# Point mutations in a minibinder designed against translation initiation factor IF-1

The target was bacterial translation initiation factor IF-1.

Target sequence: MSKEELIEMRGKVDEVLPDSRYRVTLENGHQLVAYTGGKMRRHNIRVIAGDAVSLELSPYDLTKGRITFRHIAGRPPISPRR

Starting binder sequence: SRMRRAIRIFERFLEVVERTDSPKVVTDQLNFGLMVLEQMGPKKALRAHKRGRREILAAGLGPAELKERVRELFREILRIMREALAQ

Predicted starting complex, target first:
């Protein structure tokens, strides 16, 4: 039930902090401290500055977020000859 | 539905605003409300929130009045969304 009230956002990692914390700027410009979820830690998913990430935030505390996914470097859009 | 999710999120935002004395927390909820409506709210609610946020931030309000104005706006946004859902 609480998962259905979570806010899903994208952001970019600005800085790696101690204790598996990360400073992230969200797509709306809001800055927060995020942490990786247990699944990401179990699978040794490393997050570095510059990474694009997906997060979940509780409406009760917008100063923190849980990183749920690291977006793997995307290919540039395929452009017809420009 | 995405609109039902937006309603639930705004209900939680209203609970937070009602129980805090922090202008920072109130302002954060106000700013995030806009993002939620951009993603999943009806256009009428988005327009009302944009207008209300602009007016509230421009007014230079003290903490108590800021809280009251944001609370009023969130109740209006909920009213708009609940009406849209009833259609």
């Amino acid at each position: 039930m609480s998962k259905e009230e979570l806010i899903e956002m994208r952001g970019k990692v600005d800085e790696v902090l101690p204790d598996s914390r990360y400073r992230v700027t969200l797509e709306n410009g809001h800055q927060l401290v995020a942490y990786t979820g247990g699944k990401m830690r179990r699978h040794n998913i490393r997050v570095i500055a510059g990474d694009a990430v997906s997060l979940e935030l509780s409406p009760y505390d917008l100063t923190k977020g849980r990183i749920t996914f690291r977006h793997i470097a995307g290919r540039p859009p395929i452009s017809p000859r420009r | 539905s995405r609109m039902r999710r937006a309603i639930r999120i705004f209900e939680r935002f209203l609970e937070v605003v009602e129980r805090t004395d922090s202008p920072k927390v109130v302002t954060d909820q106000l700013n995030f409300g806009l993002m939620v409506l951009e993603q999943m709210g009806p256009k009428k609610a988005l327009r009302a929130h944009k207008r209300g946020r602009r007016e509230i931030l421009a007014a230079g309000l003290g903490p108590a009045e800021l809280k009251e104005r944001v609370r009023e706006l969130f109740r209006e946004i909920l009213r708009i969304m609940r009406e849209a859902l009833a259609q």

All structures and binding effects described here were computed rather than measured, and would need to be confirmed by experiment.

## Design 1: Phe32→Asn

The predicted affinity of the Phe32→Asn variant was far lower than that of the starting binder, which served as the template. Phe32, on binder helix 2, had packed against target Leu26, His30, Leu57 and Leu62, whereas the variant could not be placed reliably on the target. A small polar amide was probably a poor match for this largely hydrophobic patch.

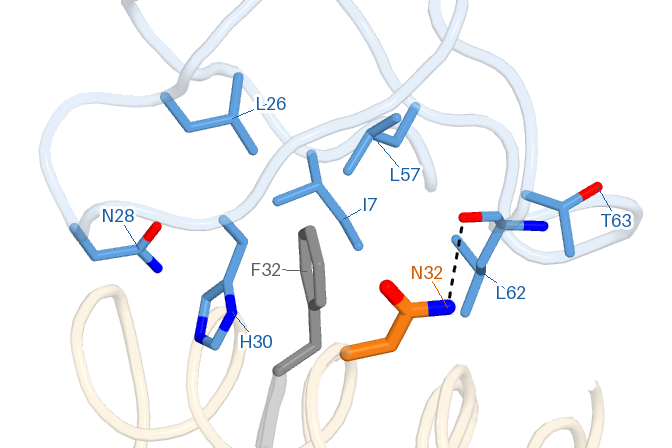
Phe32→Asn, with the old side chain in gray, the new one in orange and target residues, including Leu26, His30, Leu57 and Leu62, in blue. Here and below, any dashes link polar atoms that lie close in one sampled model; a bond that most other predictions lack is treated as absent in the text.

## Design 2: Phe13→Val

Given Phe13→Val, the variant was expected to fall far short of the template in binding. The phenyl ring on binder helix 1 had rested against target Ile7 and Pro59, and no dependable binding mode emerged without it. Valine is also hydrophobic, but it was presumably too short to bridge these residues.

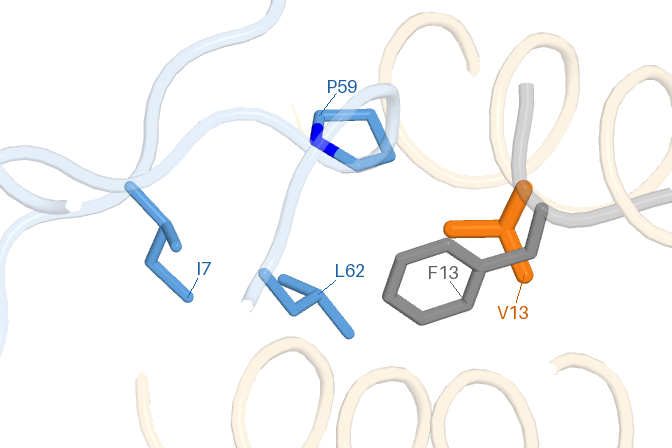
Phe13→Val with target Ile7, Pro59 and Leu62.

## Design 3: Ile9→Leu

The Ile9→Leu variant was predicted to bind the target much worse than the template. Ile9, on binder helix 1, had lain against target Glu5 and Ile7, and its replacement left the arrangement of the complex uncertain. These side chains are equal in size but branch at different carbons, which suggested that shape mattered here.

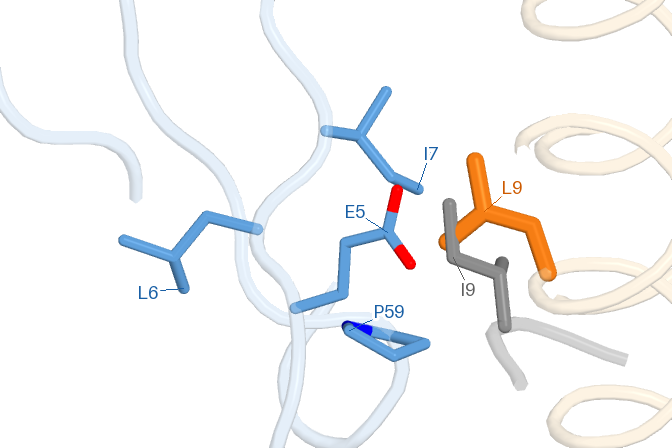
Ile9→Leu with target Glu5, Leu6, Ile7 and Pro59.

## Design 4: Val16→Ala

Carrying Val16→Ala, the binder was computed to bind far more weakly than the template. Val16, on binder helix 1, had packed against Tyr60 in a target loop, and the alanine variant had no well-defined position on the target. Removing two methyl groups may have withdrawn the nonpolar support for the tyrosine ring.

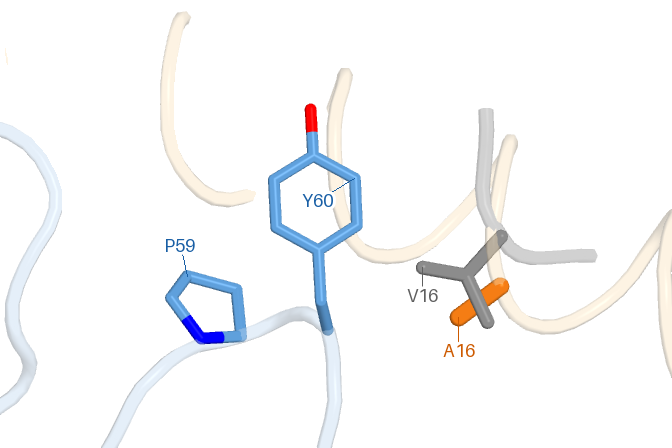
Val16→Ala beside target Pro59 and Tyr60.

## Design 5: Phe32→His

Following Phe32→His, the modelled complex was much less stable than that of the template. No trustworthy structure showed what replaced the packing against target Leu26, His30, Leu57 and Leu62. Histidine retained a flat aromatic ring but, like asparagine, introduced polar atoms, so the likely requirement at binder position 32 was hydrophobicity.

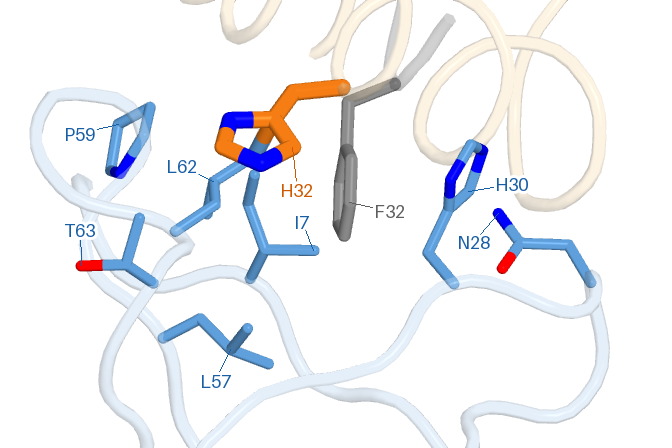
Phe32→His among target residues including Ile7, His30, Leu57 and Leu62.

## Design 6: Gln39→His

The Gln39→His variant's computed affinity appeared far lower than the template's. Gln39, on binder helix 2, had only grazed target Glu8 and Met9, yet the variant lacked a convincing docked arrangement. Such light contacts did not explain the size of the loss.

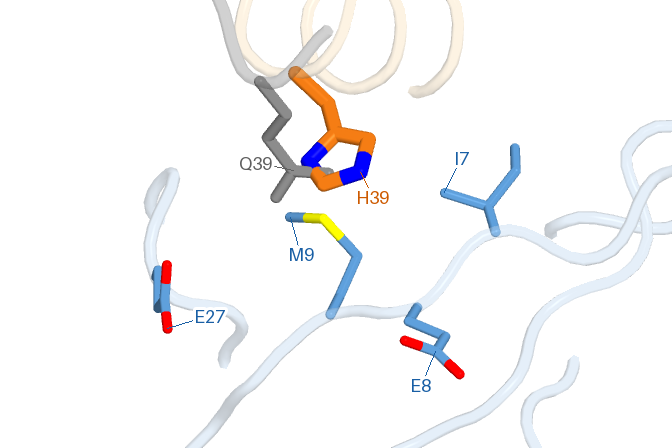
Gln39→His with target Ile7, Glu8, Met9 and Glu27.

## Design 7: Gln39→Asn

Given Gln39→Asn, the variant was expected to bind far less well than the template. Asparagine preserved the amide on a shorter side chain, but the binder's placement was again unresolved. Together with the histidine result, this hinted that glutamine's reach and flexibility suited the target strand at Glu8 and Met9.

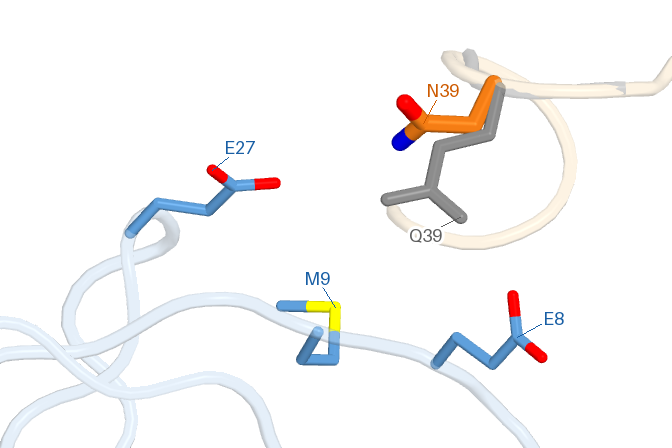
Gln39→Asn, laid onto the template's pose, with target Glu8, Met9 and Glu27.

## Design 8: Arg12→Trp

The Arg12→Trp variant bound much worse than the template in the predictions. Arg12, on binder helix 1, had packed against target Glu5, Pro59 and Tyr60, forming a salt bridge to Glu5 and a hydrogen bond to Tyr60. The variant's contacts could not be assigned reliably. A rigid, neutral indole cannot form the salt bridge and may also have crowded the site.

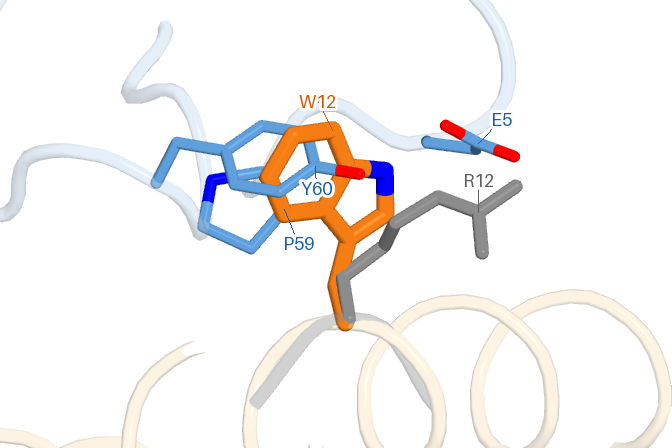
Arg12→Trp, superimposed on the template's pose, with target Glu5, Pro59 and Tyr60.

## Design 9: Arg5→Glu

Carrying Arg5→Glu, the binder was predicted to bind far worse than the template. Arg5, on binder helix 1, had hydrogen-bonded to the backbone of target Glu4 and Leu6 and formed a salt bridge with Glu8. The variant yielded no credible complex. Glutamate cannot donate those hydrogen bonds, and this acidic stretch of the target probably repelled it.

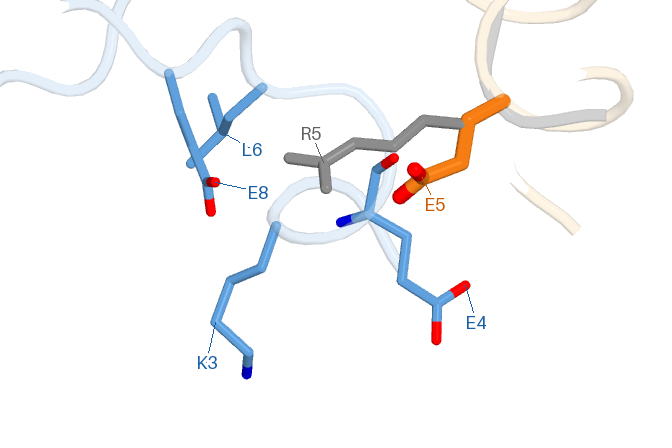
Arg5→Glu, laid onto the template's pose, with target Lys3, Glu4, Leu6 and Glu8.

## Design 10: Arg12→Ser

Following Arg12→Ser, the complex was computed to be much less stable than the template's, and its geometry was uncertain. Serine lacked both the charge to pair with target Glu5 and the length to lie along Pro59 and Tyr60. Since bulky and small replacements both fared badly, arginine's combination of charge and reach seemed important.

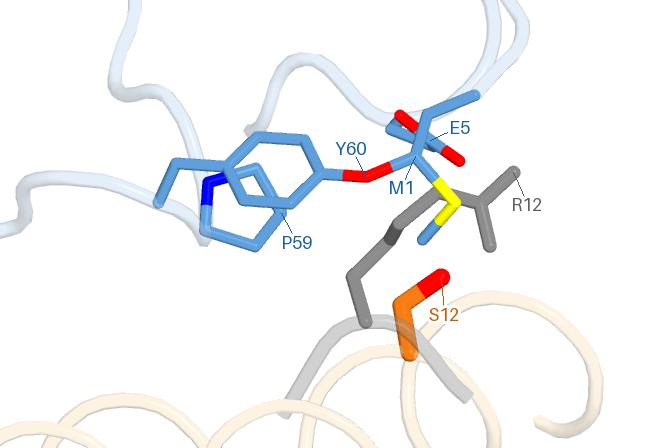
Arg12→Ser with target Met1, Glu5, Pro59 and Tyr60.

## Design 11: Gln29→Arg

The predicted affinity of the Gln29→Arg variant was higher than the template's, and it became the new template. Gln29, on binder helix 2, had hydrogen-bonded to the backbone of target Pro59 and packed against Leu62. Arginine kept these interactions and also bonded to the backbone of Tyr60. A larger hydrogen-bond donor may have fitted this target loop better, although the added bond was not necessarily the cause.

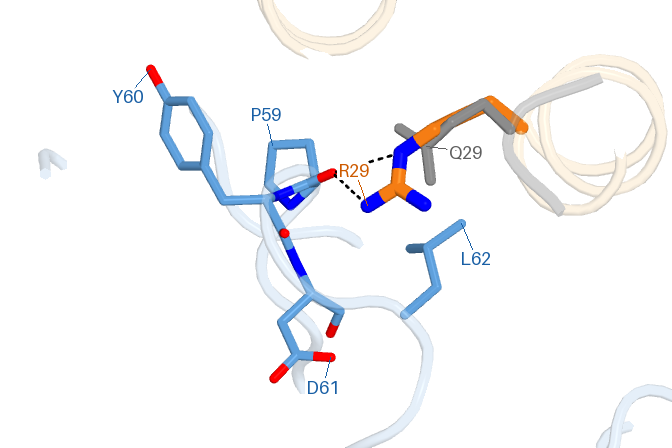
Gln29→Arg beside target Pro59, Tyr60, Asp61 and Leu62.

## Design 12: Glu15→Lys

Given Glu15→Lys, the variant was expected to fall far below the Arg29 template in binding. Glu15, on binder helix 1, had formed a hydrogen bond with target Tyr60, whereas lysine merely brushed that residue. The loss of an acceptor for the tyrosine hydroxyl was a plausible cause, and added positive charge near binder Arg12 may have contributed.

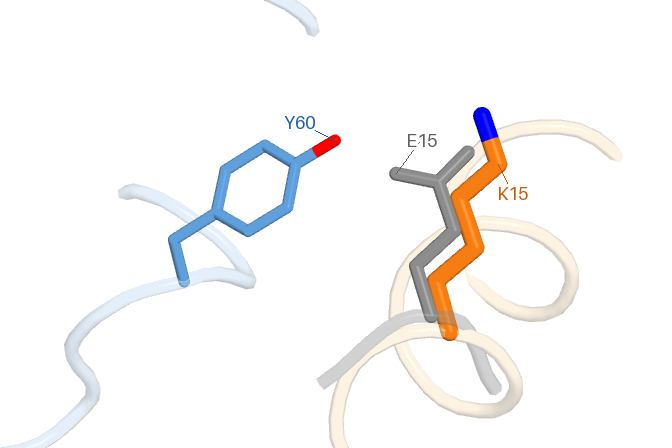
Glu15→Lys beside target Tyr60.

## Design 13: Met35→Ile

The Met35→Ile variant was predicted to bind about as well as the template, and the mutation was not carried forward. At this position on binder helix 2, both side chains packed against target Met9 and Asn28. The site apparently accepted either a flexible or a branched hydrophobic residue.

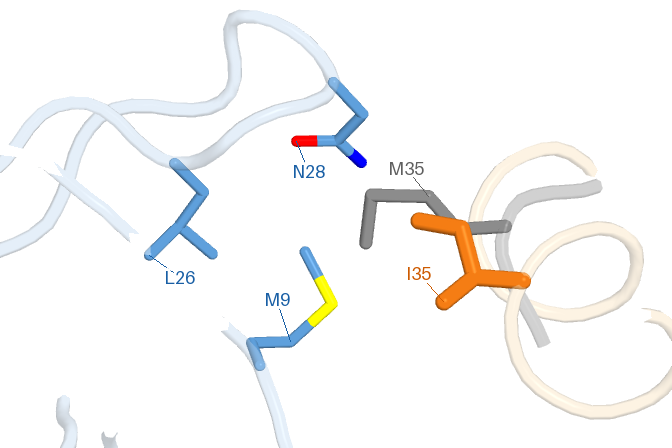
Met35→Ile with target Met9, Leu26 and Asn28.

## Design 14: Phe13→His

Carrying Phe13→His, the binder was modelled as binding far worse than the template. Binder Phe13 had contacted target Ile7, Pro59 and Leu62 in this template, while the variant had no clear bound orientation. A polar ring was probably unfavorable among these nonpolar residues. With the valine result, this suggested a need for both bulk and hydrophobicity.

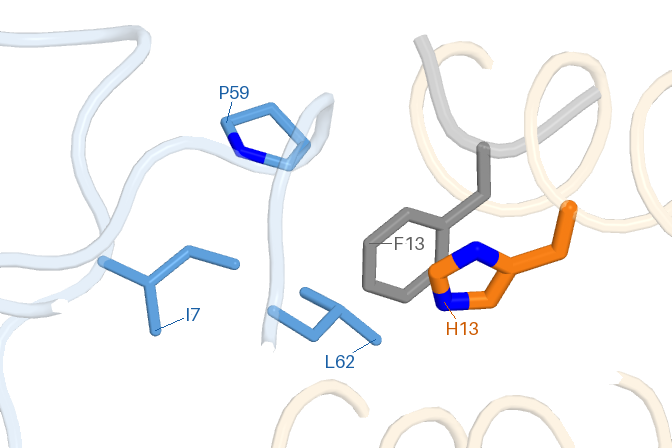
Phe13→His with target Ile7, Pro59 and Leu62.

## Design 15: Arg29→His

Following Arg29→His, the predicted complex was about as stable as the template's, and arginine was retained. Histidine kept the hydrogen bond to the backbone of target Pro59 and the packing against Leu62, but lost the bond to Tyr60. Elsewhere, binder Asp28 came to rest against target His30. Either the Tyr60 backbone bond was dispensable or the new contact offset its loss.

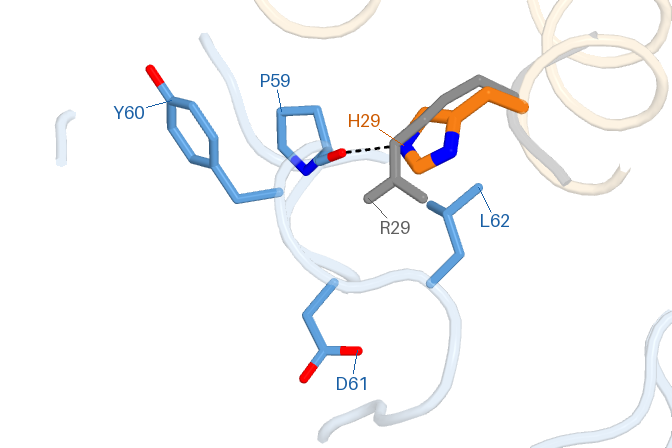
Arg29→His beside target Pro59, Tyr60, Asp61 and Leu62.

## Design 16: Phe32→Ile

The Phe32→Ile variant's computed affinity was higher than the template's, and the mutation was kept. Isoleucine preserved the packing against target His30 and Leu62, gave up Leu26 and Leu57, and reached Ile7. Binder Asp28 also gained contact with target His30. Unlike asparagine and histidine, isoleucine kept the site nonpolar, and its compact shape may have let helix 2 settle more favorably.

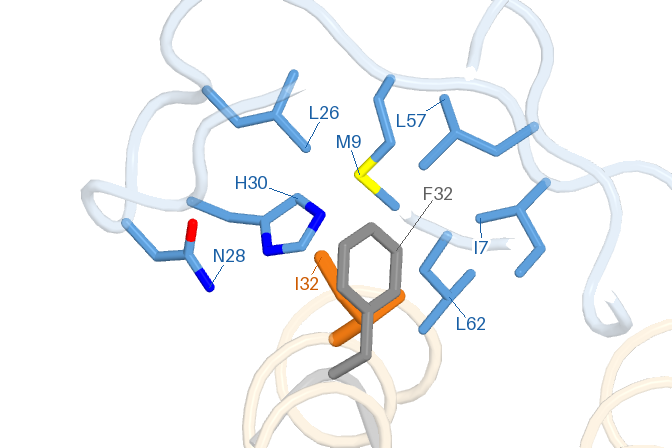
Phe32→Ile among target residues including Ile7, Leu26, His30, Leu57 and Leu62.

## Final design and interface preferences

The best design combined Gln29→Arg + Phe32→Ile. It was predicted to bind far better than the starting binder, and its interface was modelled with confidence.

Final binder sequence: SRMRRAIRIFERFLEVVERTDSPKVVTDRLNIGLMVLEQMGPKKALRAHKRGRREILAAGLGPAELKERVRELFREILRIMREALAQ

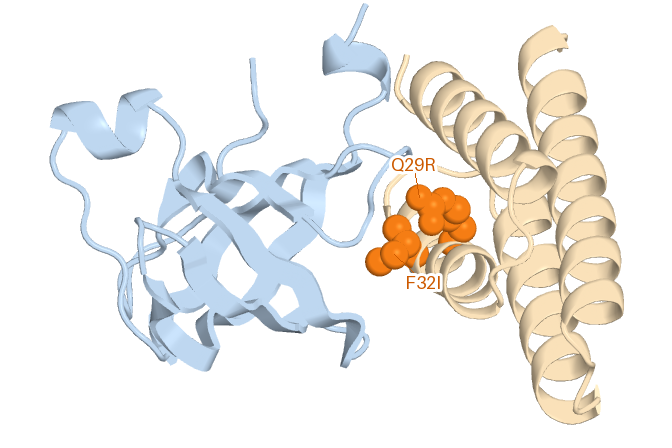
The whole final complex, with the target in pale blue, the binder in pale orange and the side chains from Gln29→Arg + Phe32→Ile as orange spheres.

The predictions favored a hydrophobic center over target Ile7, Pro59 and Leu62, supplied by binder Ile9, Phe13, Ile32 and the untested Val36. Position 9 preferred isoleucine to leucine, position 13 a large nonpolar ring, and position 32 a nonpolar side chain that did not have to be aromatic. Position 35 accepted methionine or isoleucine.

Around this center, they favored arginines at binder positions 5 and 12, paired with target Glu8 and Glu5; the final model also paired binder Arg8 with target Glu4. Target Tyr60 was best served by a hydrogen-bond acceptor at binder position 15 and valine's bulk at 16. Arginine or histidine at binder position 29 suited the neighboring loop backbone, and glutamine was preferred at 39, where it bonded to the backbone of target Glu8 in the final model.

The changes to avoid in the binder, according to the predictions, were polar residues at 13 or 32, smaller side chains at 13 or 16, charge reversal at 5 or 15, and loss of arginine at 12. Even the conservative Ile9→Leu and Gln39→Asn were strongly disfavored.